Client: The target is a DUF5648 domain-containing protein from an unclassified Symploca, with this sequence: MAQLPVIVPIYQYHAEDPWRYQYSTSPDIGSGWTRDGIGFFAFGKDELGVVPIYGYHATDPWRYQYSTNPNIGSGWNNDGIAFYALPNPASYTIPVYGYHAKDPWRYQYSTDPNIGVGWNNDGIAFHVFAAIPG

The starting design is an 85-residue minibinder: KITARDLKRELRELLKKVKDESKEEVSKMLSLNLNAFIDYMKENGDVDSSSSLSSSDNSDVVFTSDKMVSDFLKLMQEQASKYFQ

Here is the predicted structure of the unmutated complex.
């Protein structure tokens, strides 16, 4: 297989009881999950210039985080690599911000620097290619 | 010779096969991939050097590897086909 970069959609999903979000290259992650659409575009496999983004879950409440860090601390179970993204800013990239909200505690990721009331911006989680207008 | 303009046309043909409700999203995906491919080929030296100096819209960039172009198009068809009608 060629070493060409292949940019793919990363879908956002939510589930209820408790309200929580997942992000995946898969267009279907099973019963109980509602696909919200494409959150952003990133990479589905290890290529030159990308880094793994690890998925984590915690319980009580059940919730998910995504990080370049292979160990985000106690209470978090490493679910393996969810997708790949860019580690550093460049002229052709945009940041993906991490957000959290409470009651229940939950996390979202978005290129939008403001996703609205109730969401706290935790800063830049990783970078992706900028969408080109037109 | 195969140019970036030729690739844009091929991707538009793929987009015609995509379900109407997915066309906008797939168009964004294909555009991102084309731009990444052009940058990759420029960095690899797999473009005609006289055409690589064009900074406008890259449409005149001439690729010097038929295999890489063929591989790129196969990958784009594979991704787009997930959204065909």
């Amino acid at each position: 297989m060629a070493q060409l970069p292949v940019i793919v959609p990363i879908y956002q999903y939510h589930a209820e009881d408790p309200w929580r979000y997942q992000y995946s290259t898969s267009p279907d992650i099973g019963s109980g999950w509602t696909r919200d659409g494409i959150g952003f575009f990133a990479f589905g496999k290890d290529e030159l210039g990308v880094v793994p983004i690890y998925g984590y879950h915690a319980t009580d409440p059940w919730r998910y985080q995504y990080s370049t860090n292979p160990n985000i601390g106690s209470g978090w179970n490493n679910d393996g690599i969810a997708f790949y993204a860019l580690p550093n800013p460049a002229s052709y990239t945009i940041p993906v911000y991490g957000y959290h909200a409470k009651d229940p505690w939950r996390y979202q990721y978005s290129t939008d620097p403001n996703i609205g009331v109730g969401w706290n911006n935790d800063g830049i989680a990783f970078h992706v290619f900028a969408a080109i207008p037109g | 010779k195969i140019t970036a303009r030729d690739l844009k046309r091929e991707l538009r043909e793929l987009l015609k096969k995509v379900k109407d409700e997915s066309k906008e999203e797939v168009s964004k995906m294909l555009s991102l991939n084309l731009n990444a491919f052009i940058d990759y080929m420029k960095e690899n030296g797999d473009v005609d050097s006289s055409s690589s100096l064009s900074s406008s819209d890259n449409s005149d960039v001439v690729f010097t590897s038929d295999k890489m172009v063929s591989d790129f198009l196969k990958l784009m068809q594979e991704q787009a086909s997930k959204y065909f009608q």

What does the site look like?

Consultant: It combines the target's N-terminal stretch, L4 through P9, with target Y11, I38, F41 and F129, making a largely nonpolar surface of loops and strands. The binder's helix 2 lays M29, L32 and A36 against it, while its N33 hydrogen-bonds to the backbone of target I7. Helix 3 contributes M68, L75, Q79 and Y83. All the structures and binding outcomes here are computational predictions, and none comes from an assay.

Client: Each round builds on the best design so far, the parent sequence. What does E25V/L32D/N33F do?

Consultant: Predicted binding is far weaker, so the parent sequence stays. In helix 2, E25 originally rests on target I38, L32 on target I7 and F41, and N33 bonds to the target backbone. The variant has no reliable pose. Burying a charge and losing a hydrogen bond are plausible causes, but their effects cannot be separated.

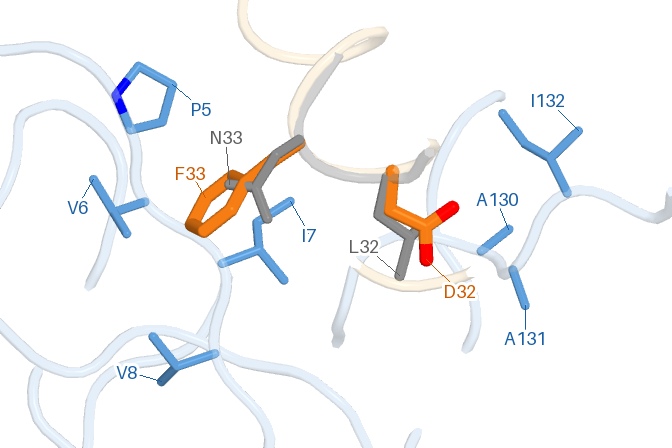
N33F and L32D are laid onto the earlier pose near target I7 and A131, with old side chains gray, new ones orange and target residues blue. Only one of the repeated predictions is pictured each time, with dashes for its possible hydrogen bonds; some don't hold up in repeat predictions, and the text doesn't count them.

Client: What about M29H/F72D?

Consultant: Predicted affinity decreases sharply. Binder M29 covers target V8, P9 and F41, while F72 in helix 3 only grazes target L4. With both made more polar, the binder cannot be placed with confidence. The cost could lie at the interface or within the binder's own fold.

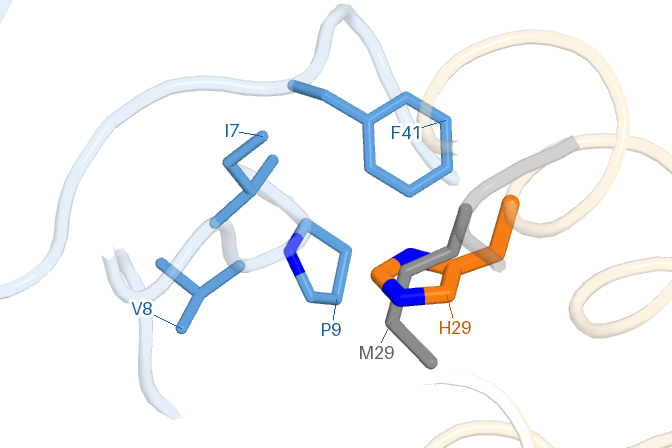
M29H is shown with target V8, P9 and F41.

Client: How does A36I fare?

Consultant: It is predicted to be harmless, but offers no gain, so A36 stays. Alanine in this helix 2 position touches target F129. Isoleucine also reaches target P5 and I7, and binder Y83 picks up target P27. There seems to be room for a larger side chain, though extra contacts need not bring a benefit.

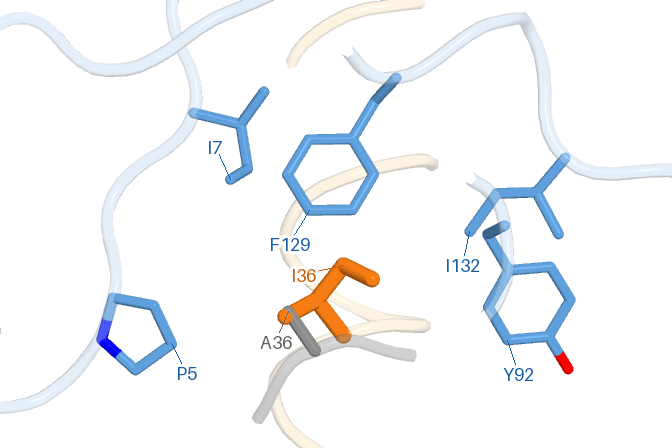
A36I is shown with target P5, I7 and F129.

Client: And N33L on its own?

Consultant: Predicted binding is greatly reduced. Asparagine both lies against target I7 and hydrogen-bonds to its backbone, whereas the leucine variant has no dependable pose. Leucine is similar in size but lacks the amide, which suggests that the hydrogen bond helps hold helix 2 in register.

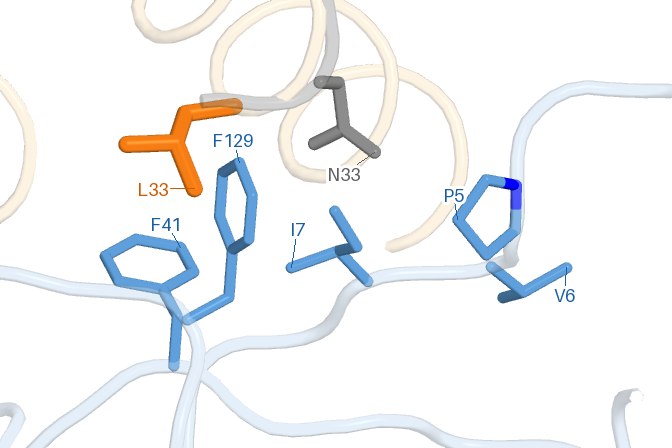
N33L appears beside target P5, V6 and I7.

Client: What happens with M29L?

Consultant: Predicted affinity decreases. Methionine's fit over target V8, P9 and F41 gives way to an uncertain placement of the binder. Leucine is also hydrophobic, so methionine's longer, flexible, unbranched shape may be what matters here.

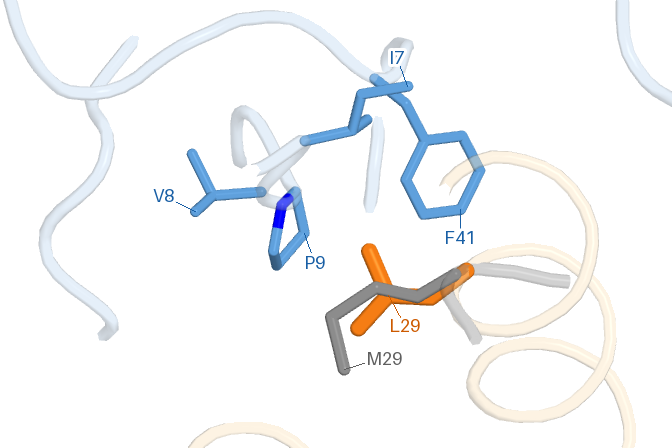
M29L appears beside target V8, P9 and F41.

Client: How does the round with D39L/Y83F go?

Consultant: Predicted binding is improved, and this becomes the parent sequence. D39 in helix 2 has no consistent partner, but leucine there meets target Y92 and F129. In helix 3, Y83F gives up a hydrogen bond to target Y11 and leaves only a glancing contact. The new packing against two aromatic rings may outweigh that loss, although neither mutation is tested alone.

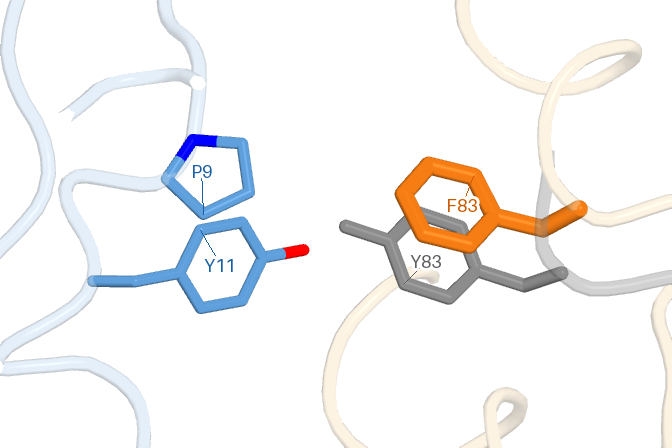
Y83F is shown with target P9 and Y11.

Client: What does L32K do to that design?

Consultant: It is predicted to be very harmful. Binder L32 now nestles among target I7, F41 and A131, and with lysine no convincing pose emerges. Those nonpolar side chains probably offer nothing to compensate for taking a charge out of water.

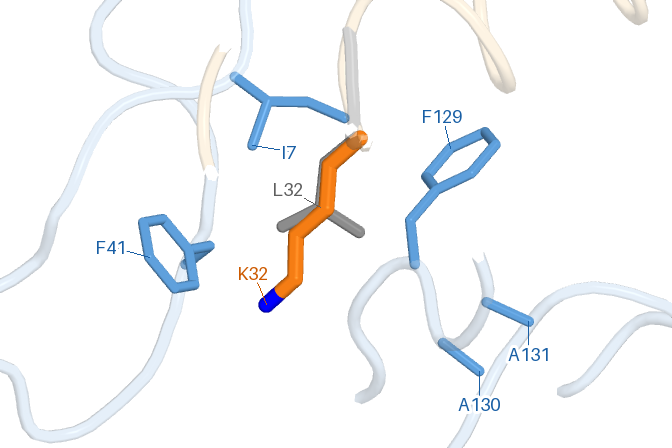
L32K is laid onto the earlier pose near target I7, F41 and A131.

Client: And N33V?

Consultant: Predicted binding is much weaker. Valine's side chain cannot reproduce the hydrogen bond to the backbone of target I7, and the binder's position becomes uncertain. As with leucine, a hydrophobic group seems a poor substitute for that polar link.

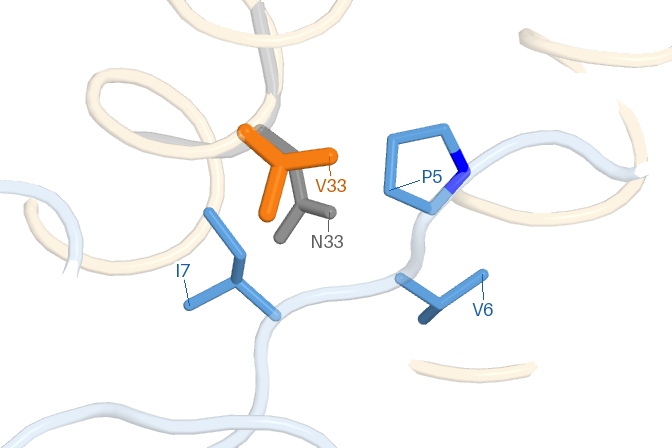
N33V is laid onto the earlier pose near target P5, V6 and I7.

Client: What comes of E25V/L32N?

Consultant: Predicted affinity decreases steeply. In the current parent sequence, E25 hydrogen-bonds to target Y11 as well as touching target I38, and L32 covers target I7, F41 and A131. The variant has no trustworthy pose. A polar residue at binder position 32 again looks unsuitable, even without a charge, but E25V may share the blame.

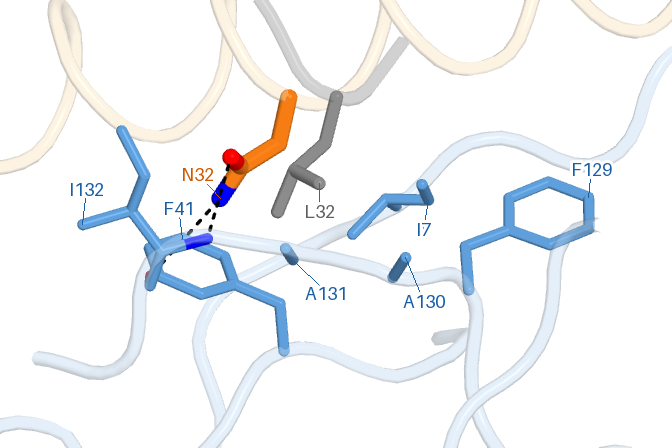
L32N is shown with target I7, F41 and A131.

Client: How about E25I/N58S?

Consultant: This pair is predicted to be harmful. Isoleucine keeps the contact with target I38 but loses the hydrogen bond to target Y11. Binder N58, in a loop, only brushes target G134, and serine has no lasting contact. The missing hydrogen bond is the likelier cause, though the pair leaves that open.

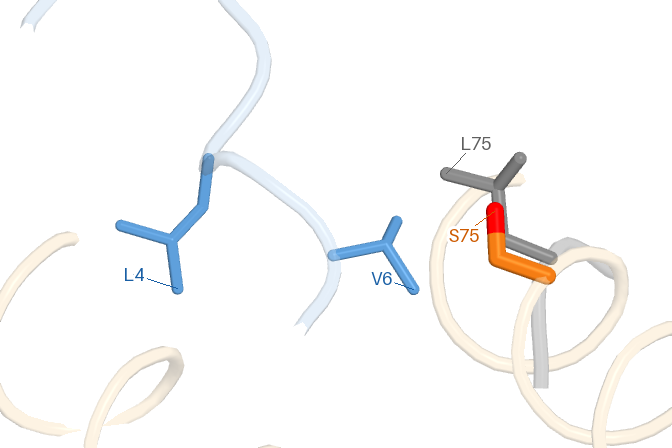
L75S is shown with target L4 and V6.

Client: That describes E25I/N58S, but L75S precedes it, on the same parent sequence. How do those two rounds compare?

Consultant: With L75S, predicted binding is reduced. Leucine in helix 3 spans target L4 and V6, while the small, polar serine only skims V6. Binder Q79 gains target V8, but binder F37 loses target L4, so the loss of nonpolar cover probably explains the result. E25I/N58S then lowers predicted affinity too, and neither variant replaces the parent sequence.

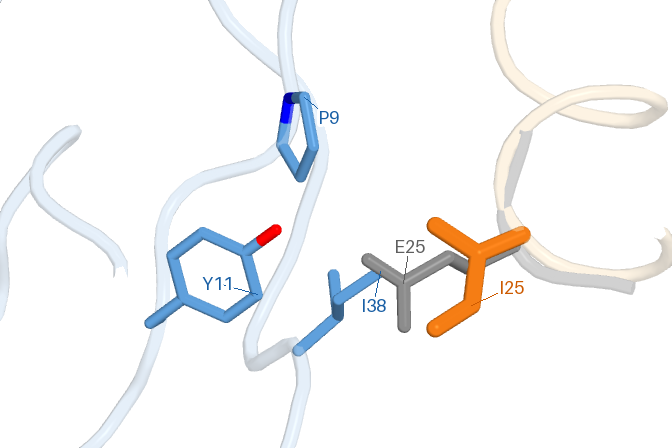
E25I is shown with target P9, Y11 and I38.

Client: What is the effect of L32P?

Consultant: Predicted binding is far weaker. Leucine's contacts with target I7, F41 and A131 give way to an unresolved pose. Proline has less reach and no backbone NH, so it probably disturbs helix 2 as well as leaving that patch uncovered.

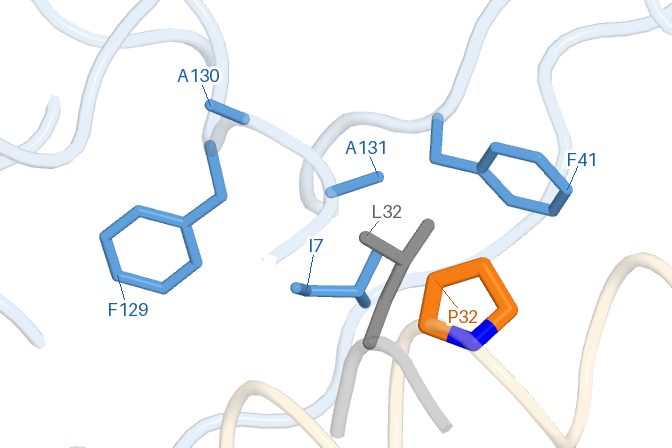
L32P appears beside target I7, F41 and A131.

Client: And N58L/D71Y/L75V?

Consultant: Predicted affinity decreases. The binder's loop loses its faint contact with target G134. In helix 3, D71Y trades target M1 for target L4, which binder F72 also meets, while L75V keeps target V6 but no longer reaches L4. Valine may be too short to bridge the two, although no single mutation can be assigned the loss.

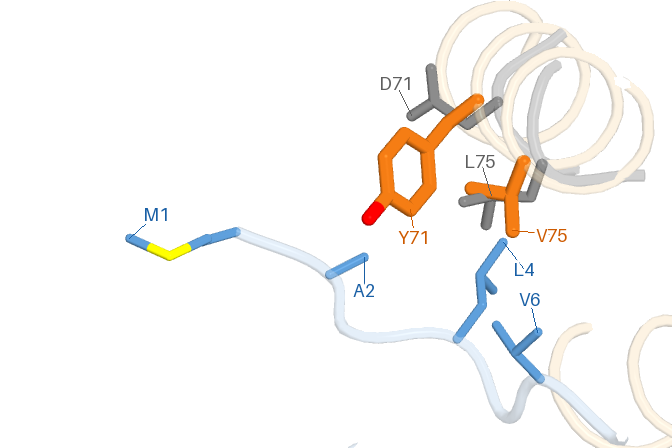
D71Y and L75V are shown with target M1, L4 and V6.

Client: What does N35L do?

Consultant: Predicted binding is stronger, and the mutation joins the parent sequence. Asparagine in this helix 2 position touches target I132, and leucine keeps that contact while adding target Y92. Binder L32 also gains target F129, and binder A36 gains target P5. Leucine favors helices and sits one turn from binder L39, so it plausibly extends the same hydrophobic face.

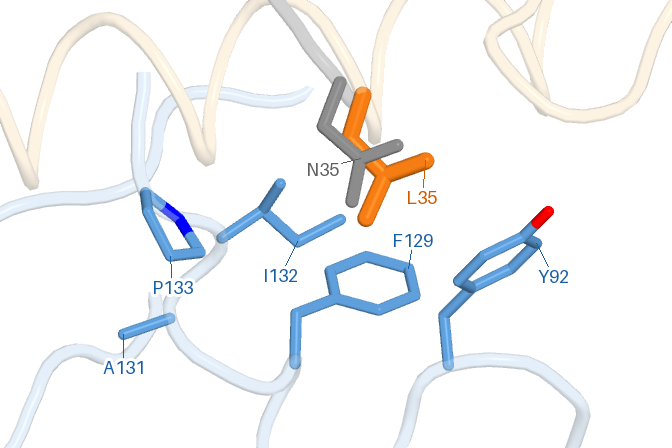
N35L is shown with target Y92, F129 and I132.

Client: How does M29S/N33E/L75R turn out?

Consultant: The combination is predicted to be very harmful. It replaces the methionine on target P9 and F41, the asparagine bonded to target I7, and the leucine on target L4 and V6, leaving no reliable pose. Each position is sensitive to a single mutation in an earlier round, so all three may contribute.

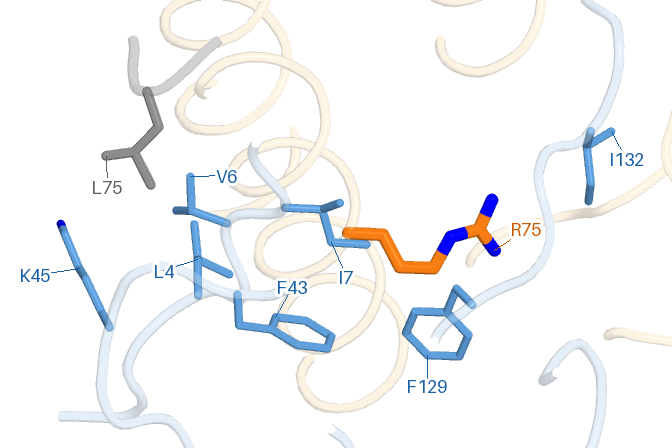
L75R is laid onto the earlier pose near target L4, V6 and K45.

Client: What about L75D alone?

Consultant: Predicted binding is greatly reduced. Aspartate holds neither target L4 nor V6, and the binder shifts. Its I2 and L7 now meet target L4 and its E10 meets target V6, while its A36 leaves target P5 and its Q79 leaves target V6. A charge seems even less welcome on this nonpolar stretch than serine.

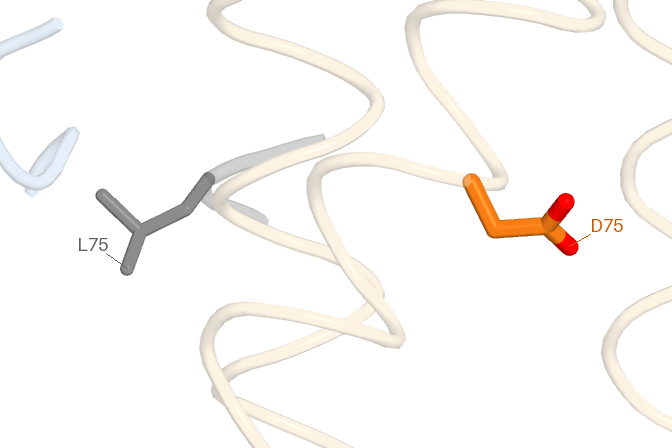
L75D is shown with the old binder laid onto the new pose and no target residue close enough to draw.

Client: And S22F/E25D/M68K?

Consultant: Predicted affinity increases, and all three mutations are kept. S22 in helix 2 has no regular partner, whereas phenylalanine lies against target Y11, P27 and R35. E25 at this stage touches only target I38, and aspartate adds packing and a hydrogen bond with target Y11. In helix 3, M68K nearly lets go of target L4.

Elsewhere, binder E21 forms a salt bridge with target R35, binder Q79 gains target V8, binder L35 exchanges target Y92 for A131, and binder M29 loses target F41. The new cluster around target Y11 and R35 may drive the gain, but no mutation is isolated.

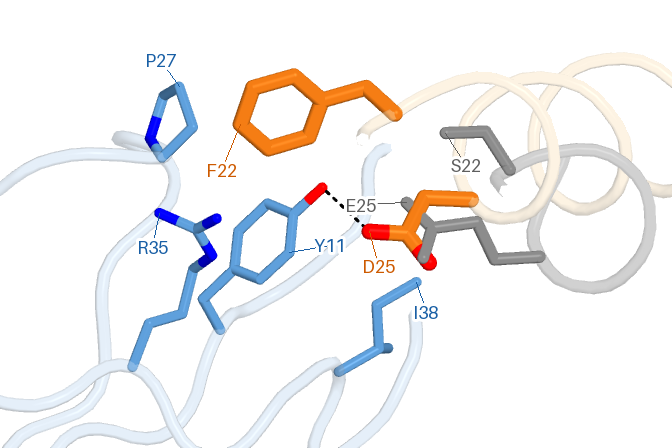
E25D and S22F are shown with target Y11, P27, R35 and I38.

Client: Which design is best overall?

Consultant: The one carrying S22F/E25D/N35L/D39L/M68K/Y83F. Its predicted binding is far stronger than the starting design's, and its interface is modelled with confidence. Its sequence is: KITARDLKRELRELLKKVKDEFKEDVSKMLSLNLLAFILYMKENGDVDSSSSLSSSDNSDVVFTSDKKVSDFLKLMQEQASKFFQ

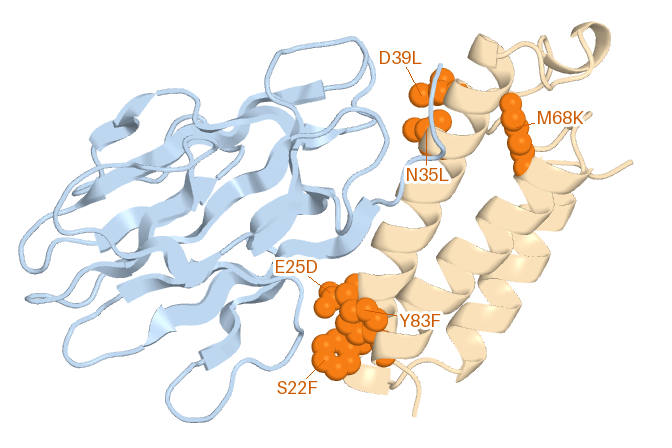
The final complex shows the target in pale blue and the binder in pale orange, with side chains that differ from the start as orange spheres.

Client: So what does this target want from a binder?

Consultant: The predictions favor a hydrophobic helical face around a polar anchor, binder N33, whose amide bonds to the backbone of target I7. Around it, they favor a flexible methionine at binder position 29 over target V8 and P9, leucine at 32 against target I7, F41 and F129, and leucine at 75 across target L4 and V6. Binder position 36 accepts alanine or isoleucine.

Predicted gains come from broadening that face. Leucine at binder position 35 helps on its own. Leucine at 39 against target Y92 and F129, and phenylalanine at 22 with aspartate at 25 around target Y11, are favored only as parts of combinations.

The predictions argue against replacing binder N33 with a hydrophobic residue, putting a charge, a polar group or proline at 32, swapping M29 even for leucine, or making 75 small or charged.